An aspartate on one helix of the target, a Pseudomonas immunity protein 30 domain-containing protein, meets an arginine of the starting minibinder, side chain and backbone alike. Other acidic residues lie around it, and a stretch of aromatic and aliphatic surface runs alongside.

Target sequence: MKFSYDLLFGLPDEKIALFCLLGAQRMEGIYDKFCKKYLDGVNANSDALRELFELLEGGGKSRLELIYNRVYSAIPDTEDYDDELADQAQCAIISTSYCISYLVEKNREMARFAVEKIFDAIDVLGEDVGMFIAAEVSWCEELINDLSAADLSDNAFVECLVVRNLGHSIPVV

Starting binder: SLQEILEQMDADEQAAFAQAAGDPETIQRVIDYFERMNAGEVSQMTRKQKREFEAILEAYEAAQ

The predicted pose of the binder on its target:
């Protein structure tokens, strides 16, 4: 089963942005485990995601460069760690960095790259990841369908979507 | 470096490399990662992806 980027890019820009942020959110637990293990709990990824969701609700873009710089500085070099958790955490926070790049540039390649890092994070889990890939593709298609019909000014709908999204979190190594 | 090796290949060598990989999308994805890193993008391959690409390169060299 393979994800269709044509389906995603049928959405308007604001819904593509939310889709990508929800994807990065599904990996939040990965980076959380990494930063608890190696960084004394300092979690630049969760901080950035919280700010980015707030910006979608009505924030100015002037803060995006500051958020990006903090995220970029927090990308782990996997050569510093003998632990696949570091590879998975790198995927998670790089996906967040591409979400920011999409918000700045509205370049669909940035959205593609953000989503690719989700599947890269799944690939870290091992040799037999087909069920995890299929589950992620299925959720992505369901999410695109829901966003297609959505009114993003409906805060209750968006909050419900975020809660549902957390039920589809990417497994941590 | 894998990037240096890829940059030195001509079109015929790249086609042979893609054939040895059995999946031209995998080769293109690796090339895309190197181009993004050279352009100052933050994307990097996982260690698993690096090992997979190195294995493809070894198979290509053995087929020469």
């Amino acid at each position: 089963m393979k994800f269709s980027y044509d389906l995603l890019f049928g959405l308007p820009d604001e819904k593509i942005a939310l889709f990508c942020l929800l994807g990065a959110q599904r990996m939040e637990g990965i980076y959380d485990k990494f930063c608890k293990k190696y960084l004394d709990g300092v979690n630049a990824n969760s901080d950035a995601l919280r700010e980015l969701f707030e910006l979608l609700e009505g924030g100015g873009k002037s803060r995006l460069e500051l958020i990006y710089n903090r995220v970029y500085s927090a990308i782990p070099d996997t050569e510093d760690y003998d632990d696949e958790l570091a590879d998975q955490a790198q995927c998670a926070i790089i996906s967040t960095s591409y979400c920011i790049s999409y918000l700045v540039e509205k370049n669909r390649e940035m959205a593609r790259f953000a989503v690719e890092k989700i599947f890269d994070a799944i690939d870290v889990l091992g040799e037999d990841v087909g069920m995890f890939i299929a589950a992620e593709v299925s959720w992505c298609e369901e999410l695109i369908n829901d966003l297609s019909a959505a009114d993003l000014s409906d805060n209750a709908f968006v909050e419900c979507l975020v809660v549902r999204n957390l039920g589809h979190s990417i497994p941590v190594v | 470096s894998l990037q240096e090796i890829l940059e030195q290949m001509d079109a015929d060598e790249q086609a042979a490399f893609a054939q040895a990989a059995g999946d031209p999308e995998t080769i293109q994805r690796v090339i895309d990662y190197f181009e993004r890193m050279n352009a100052g993008e933050v994307s990097q391959m996982t260690r698993k992806q690096k090992r997979e690409f190195e294995a493809i390169l070894e198979a290509y060299e053995a087929a020469q």

The 64-residue binder faces the target with helix 3, helix 4 and the loop between them. All structures and binding effects here are computed, and only experiment could confirm them. Each step modifies the template, meaning the best design up to that point.

## Step 1: Thr46Lys and Lys48His

The predicted consequence of Thr46Lys with Lys48His is greatly weakened binding. In the template, loop residue Thr46 rests against the target's Asp87 and Val124. Lys48, on helix 4, forms a salt bridge with target Asp123 and hydrogen bonds to the backbone of Asp123 and Gly126. Histidine is shorter and mostly neutral, while a lysine at 46 may be crowded. The variant cannot be placed reliably, and neither substitution can be singled out.

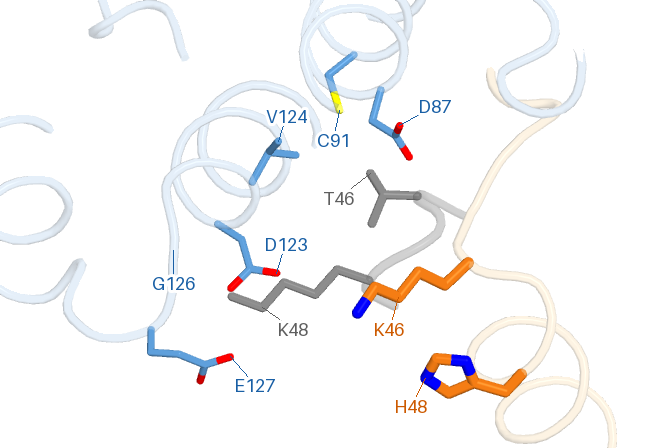
Thr46Lys and Lys48His, laid onto the template's pose near target Asp87, Asp123 and Val124, with old side chains gray, new ones orange and target residues blue. Only one of the repeated predictions is pictured each time, with dashes for its possible hydrogen bonds; the text counts only contacts that most of the models share.

## Step 2: Glu52Tyr

Predicted binding after Glu52Tyr is weaker. Glu52, on helix 4, lies near the target's Asp123, so removing its negative charge might be expected to relieve repulsion. Yet the tyrosine variant has no dependable binding geometry, and the contacts do not explain the loss.

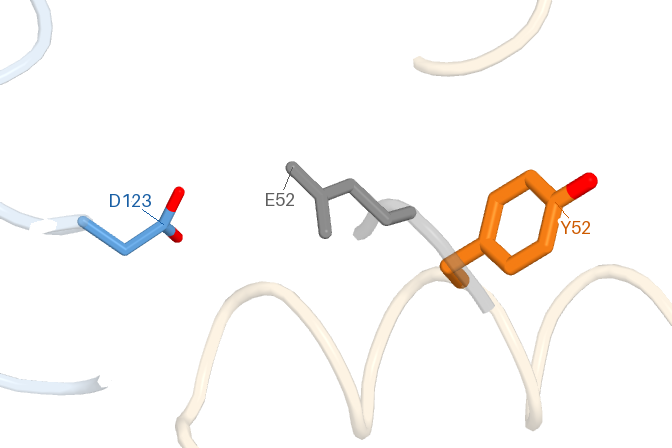
Glu52Tyr beside target Asp123.

## Step 3: Arg29Asn and Lys48Arg

Between the template and the variant with Arg29Asn and Lys48Arg, the better predicted binder is the template. Asparagine cannot supply the salt bridge from Arg29, on helix 3, to target Asp120. Arginine at 48 keeps the charge, but its broad tip may fit Asp123 and the nearby target backbone less well than lysine's. The placement is uncertain, and either change could be responsible.

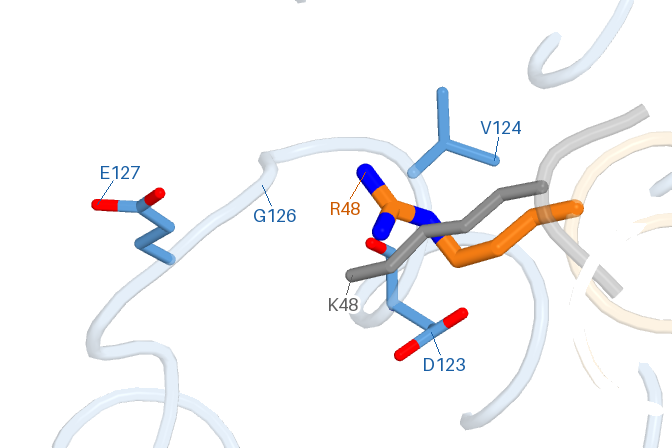
Lys48Arg with target Asp123, Val124, Gly126 and Glu127.

## Step 4: Thr46His

With Thr46His, modelled binding to the target gets worse. The small threonine lies against target Asp87 and Val124, whereas the histidine variant finds no convincing position. Since lysine here was also part of a losing design, limited room is a reasonable inference.

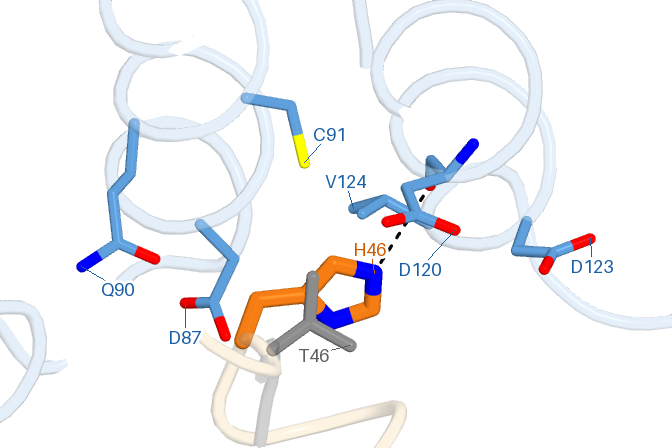
Thr46His among target Asp87, Gln90, Asp120 and Val124.

## Step 5: Ser43Gly and Gln49Glu

In the variant with Ser43Gly and Gln49Glu, the computed association is weaker than in the template. Loop residue Ser43 only grazes target Ile94 and Tyr98, while Gln49, on helix 4, hydrogen bonds to target Asp120. Glutamate would replace that donor with a repelling charge, and glycine could loosen the loop. Both explanations are tentative, because the changes come together and the binder's position is unresolved.

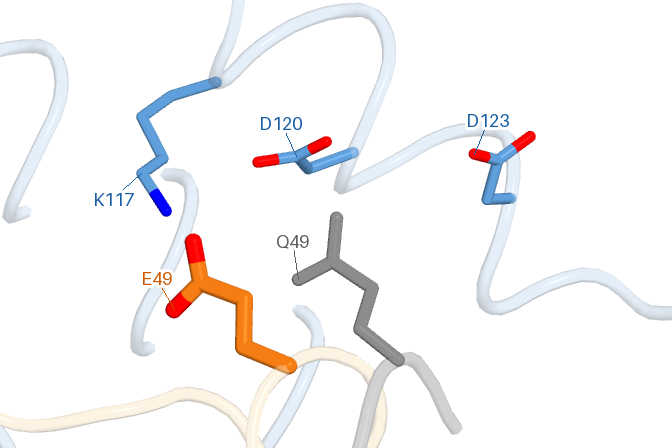
Gln49Glu near target Lys117, Asp120 and Asp123.

## Step 6: Glu41Lys and Ala55Glu

With Glu41Lys and Ala55Glu, the modelled complex seems much more tightly bound. Loop residue Glu41 merely brushed target Tyr98 and Met110. Lysine lays its hydrocarbon stem against both and forms a salt bridge with target Glu105. Position 55, on helix 4, makes no lasting contact before or after, so Lys41 is the likelier cause, though it is not tested alone.

Helix 3 also changes partners. Binder Asp32 now touches target Glu116, and binder Glu35 pairs with Arg112 while lying near the similarly charged Glu109. The binder's Glu25 loses target Lys2, and its Arg29 and Tyr33 lose Asp120. Both substitutions enter the template.

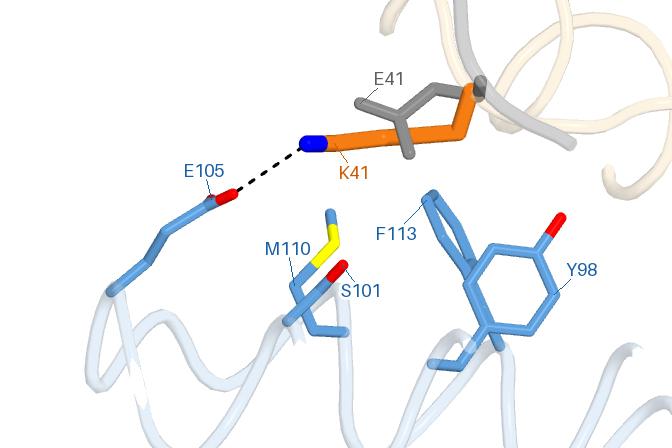
Glu41Lys with target Tyr98, Glu105, Met110 and Phe113.

## Step 7: Arg36Val

Arg36Val is predicted to weaken binding. From helix 3, Arg36 lies against the target's Tyr98 and Phe113 and forms a salt bridge with Glu116, at the price of approaching the positive Lys117. Valine keeps only a faint touch on Tyr98, and binder Glu35 comes away from Phe113. Arginine's reach and charge appear to outweigh the repulsion.

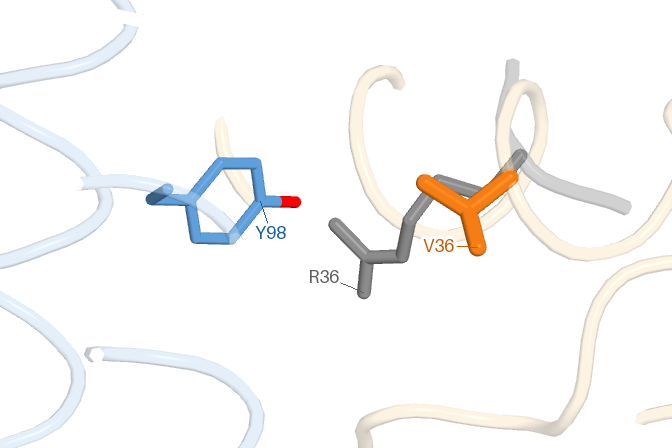
Arg36Val near target Tyr98, with the old binder laid onto the new pose.

## Step 8: Ser43Asn

Computed binding after Ser43Asn is stronger. In this template the loop serine has no persistent contact, while the longer asparagine just reaches target Tyr98 and Lys117. Such light contacts hardly explain the gain, and an effect on loop shape is possible. Asn43 is carried forward.

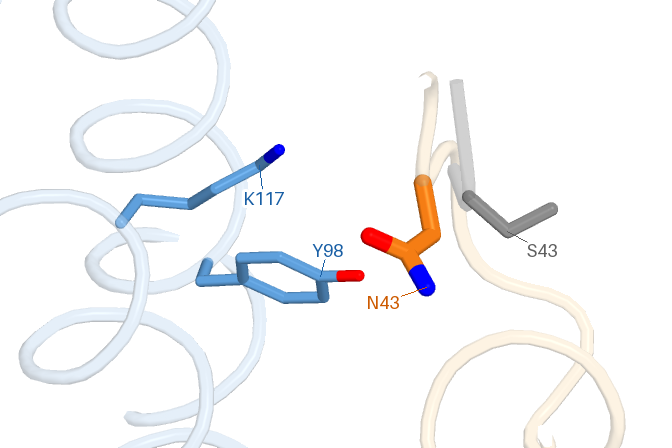
Ser43Asn near target Tyr98 and Lys117.

## Step 9: Met37Arg

Of the template and the Met37Arg variant, the template is predicted to bind far better. Met37, on helix 3, does not regularly touch the target, and the arginine variant yields no trustworthy complex. Interface contacts give no explanation, although methionine may support the binder's own fold in a way a charged residue cannot.

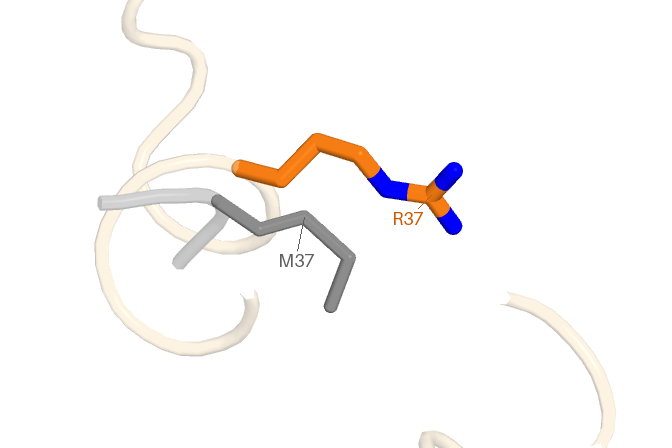
Met37Arg, with no target residue close enough to draw.

## Step 10: Glu35Tyr

When it comes to Glu35Tyr, predicted binding gets much worse. Glu35, on helix 3, forms a salt bridge with target Arg112, and tyrosine establishes nothing in its place. Binder Lys41 also loses target Glu105 and Met110. A new hydrogen bond from binder Gln44 to Tyr98, and relief of the repulsion between binder Asp32 and Glu116, apparently fail to compensate.

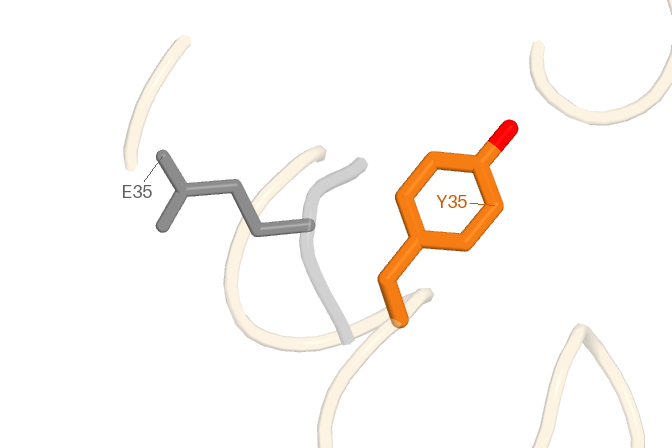
Glu35Tyr, with the old binder laid onto the new pose and no target residue close enough to draw.

## Step 11: Val42Asn

In the Val42Asn variant, the modelled hold on the target is far weaker than in the template. Loop residue Val42 nestles among target Tyr72, Ile75 and Ile94, with its backbone hydrogen bonded to Tyr98. Asparagine keeps that bond, touches Tyr98 and adds a hydrogen bond to target Tyr68, but loses Ile75. The binder shifts, and its Lys41 leaves Glu105 and Met110 for Tyr72. New hydrogen bonds seem a poor exchange for the original hydrophobic fit.

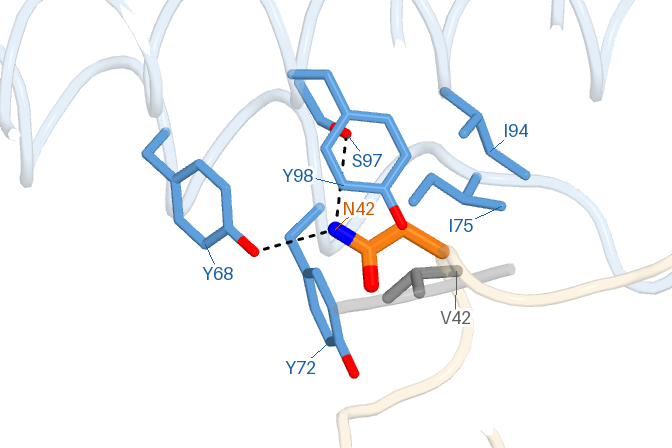
Val42Asn among target Tyr68, Tyr72, Ile75, Ile94 and Tyr98.

## Step 12: Lys41Ile and Lys50Phe

With Lys41Ile and Lys50Phe, the predicted complex seems much more loosely bound. Isoleucine at 41 still meets target Tyr98 but loses Met110 and the Glu105 salt bridge. On helix 4, phenylalanine gives up Lys50's salt bridge with target Glu79 and finds no other partner. Binder Val42 loses Ile75, and Arg36 approaches the positive target Arg112, although the starting salt bridges of Glu25 and Arg29 return. Removing positive charges from acidic partners probably hurts, but each substitution's share is unknown.

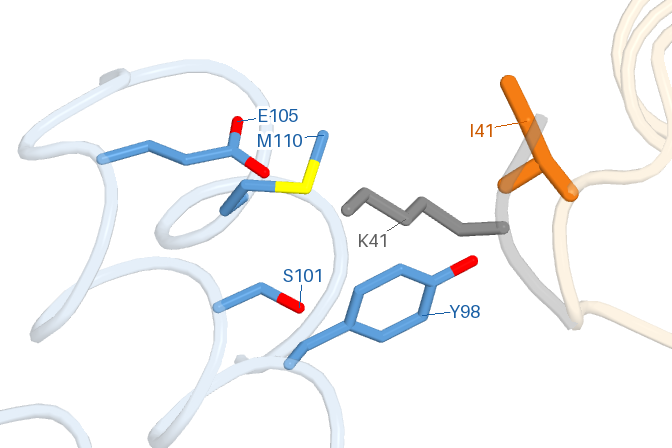
Lys41Ile with target Tyr98, Ser101, Glu105 and Met110.

## Step 13: Val42Met

The computed consequence of Val42Met is sharply weakened binding. Methionine retains target Tyr72, Ile94 and the backbone bond to Tyr98, but, like asparagine, loses Ile75. Hydrophobicity alone appears insufficient here, and valine's compact, branched shape may matter as well.

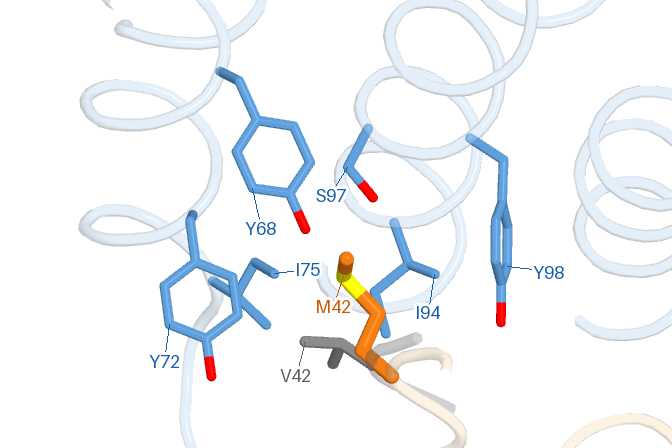
Val42Met among target Tyr72, Ile75, Ile94 and Tyr98.

## Step 14: Gln44Thr

Modelled binding after Gln44Thr is much weaker. Loop residue Gln44 lies against target Gln90 and hydrogen bonds to it, while its backbone bonds to Lys117. Threonine keeps the touch and the backbone bond but loses the side-chain hydrogen bond, probably because it is too short. Binder Lys41 again loses its salt bridge with Glu105.

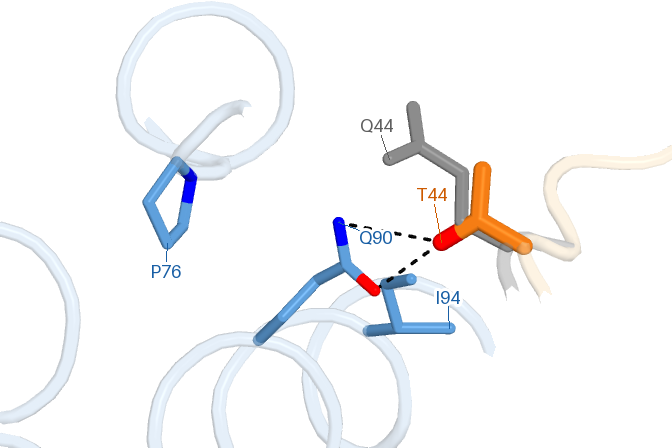
Gln44Thr near target Pro76, Gln90 and Ile94.

## Step 15: Val42Thr

Set against the Val42Thr variant, the template is the better predicted binder. Threonine nearly copies valine's shape but swaps a methyl for a hydroxyl. It keeps target Tyr72 and the backbone bond to Tyr98 while losing Ile75 and Ile94. The penalty is milder than for asparagine or methionine, which suggests that this pocket prefers both a branched shape and a nonpolar surface.

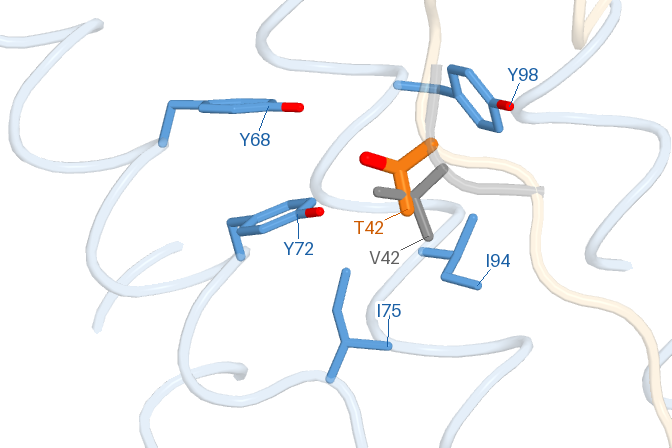
Val42Thr among target Tyr72, Ile75, Ile94 and Tyr98.

## Step 16: Gln44Lys

As for Gln44Lys, predicted binding gets better. Lysine gives up glutamine's hydrogen bond to target Gln90 but runs along Ile75, Gln90 and Ile94 and ends in a salt bridge with Asp77. The backbone bond to Lys117 survives. Binder Arg47 gains a hydrogen bond to the backbone of target Thr78, while binder Glu35 comes near the negative Glu116. Together with the threonine result, this suggests that position 44 rewards reach. Lys44 joins the template.

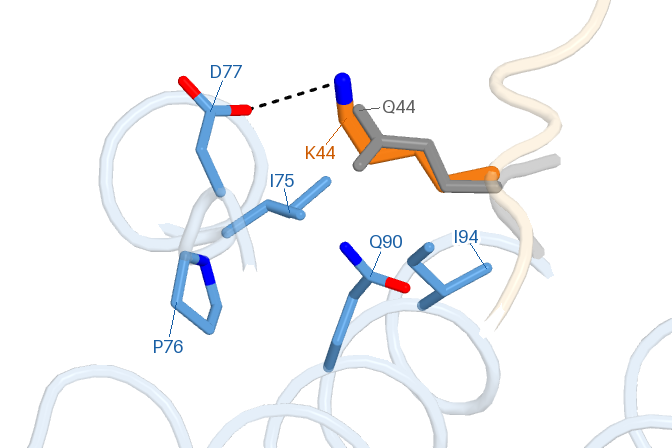
Gln44Lys with target Ile75, Asp77, Gln90 and Ile94.

## Step 17: Arg47Glu

In the Arg47Glu variant, the computed attachment is far weaker than in the template. Arg47, at the start of helix 4, hydrogen bonds to the target backbone at Thr78, Tyr81 and Asp83, and holds Asp87 through packing, a salt bridge and its own backbone. Glutamate's side chain cannot donate those hydrogen bonds and would repel Asp87, which probably explains why no credible arrangement emerges.

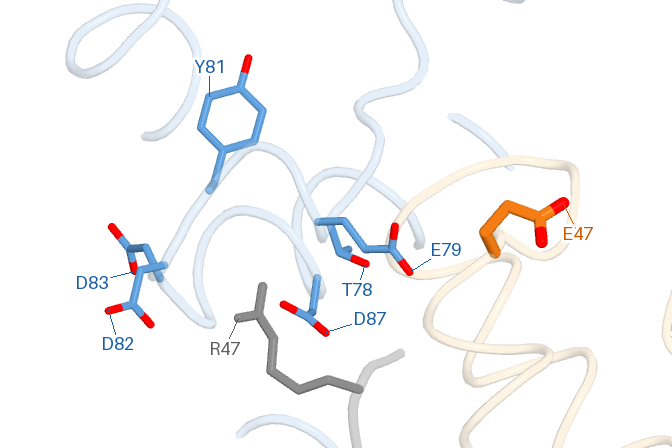
Arg47Glu, laid onto the template's pose, with target Thr78, Tyr81, Asp83 and Asp87.

## Step 18: Ala39Leu

With Ala39Leu, the modelled complex seems about as tightly bound. Ala39, on helix 3, sits against target Phe113, whereas leucine only skims Met110. Binder Asp32 and Glu35 take up contact with Phe113, Asp32 trades proximity to Glu116 for Glu109, and Glu35 loses its salt bridge with Arg112. The changes appear to cancel, so that bridge alone is unlikely to explain step 10. The template keeps alanine.

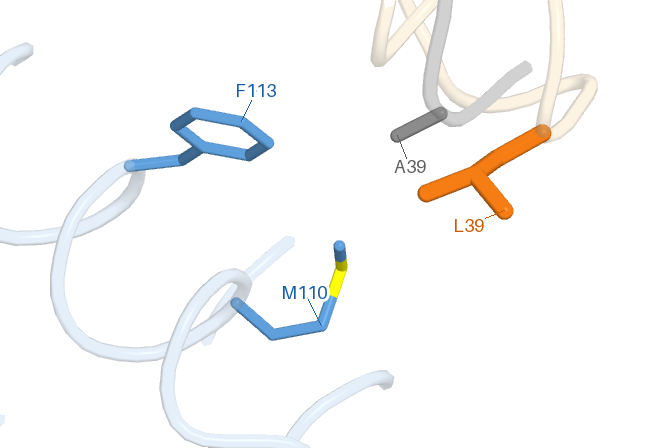
Ala39Leu beside target Met110 and Phe113.

## Step 19: Glu35Leu and Lys41Phe

Glu35Leu with Lys41Phe is predicted to weaken binding severely. Leucine cannot pair with target Arg112, and phenylalanine cannot pair with Glu105, even if its ring could replace lysine's contact with Tyr98 and Met110. The variant has no well-defined placement and the effects cannot be separated, but the result echoes the earlier uncharged replacements at both positions.

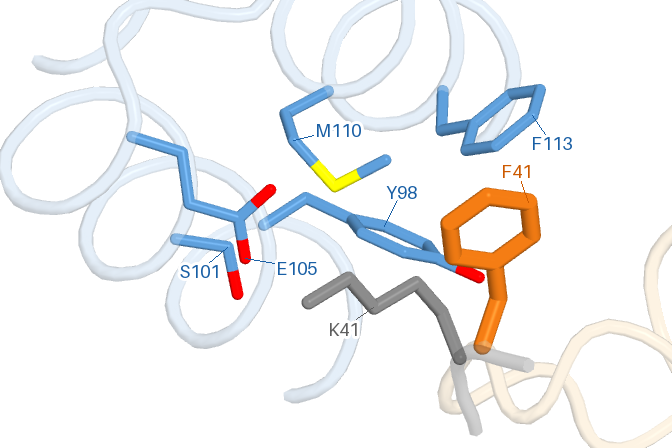
Lys41Phe with target Tyr98, Glu105, Met110 and Phe113.

## The resulting design

The best design is the template from step 16, carrying Glu41Lys, Ser43Asn, Gln44Lys and Ala55Glu. It is predicted to bind far better than the start, and its interface is modelled with confidence.

Final binder: SLQEILEQMDADEQAAFAQAAGDPETIQRVIDYFERMNAGKVNKMTRKQKREFEEILEAYEAAQ

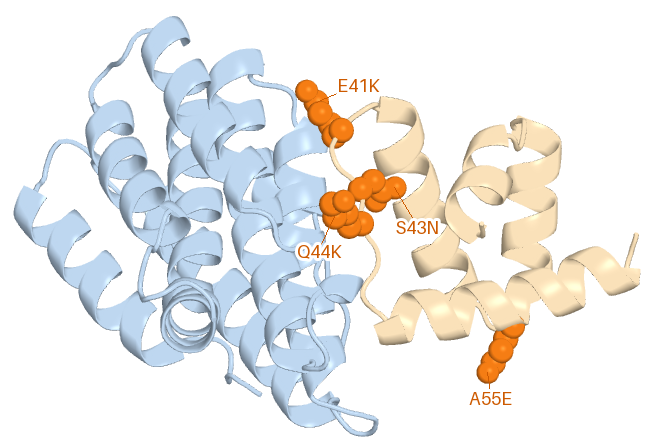
The whole final complex, with the target pale blue, the binder pale orange and side chains that differ from the start as orange spheres.

## What this target wants

The predictions favor a compact hydrophobic anchor surrounded by long, positively charged side chains. The anchor is binder Val42, set among target Tyr72, Ile75 and Ile94. Beside it, Lys41 and Lys44 cover nonpolar surface with their stems and reach target Glu105 and Asp77 with their tips. Asparagine is preferred to serine at 43, and the small Thr46 suits the space by target Asp87 and Val124.

On helix 4, the models favor Arg47 for target Asp87 and the neighboring loop backbone. They also support keeping Lys48 for Asp123, Gln49 for Asp120 and Lys50 for Glu79, though these are changed only in pairs. On helix 3, they favor Arg36 across target Tyr98, Phe113 and Glu116, and glutamate at 35, while position 39 accepts alanine or leucine.

The computed results argue against a polar or longer residue at 42, short side chains at 36 or 44, bulk at 46, an acid at 47, and hydrophobic replacements for the charges at 35 and 41. Met37 and Glu52 also seem best retained, even though neither makes a favorable contact with the target.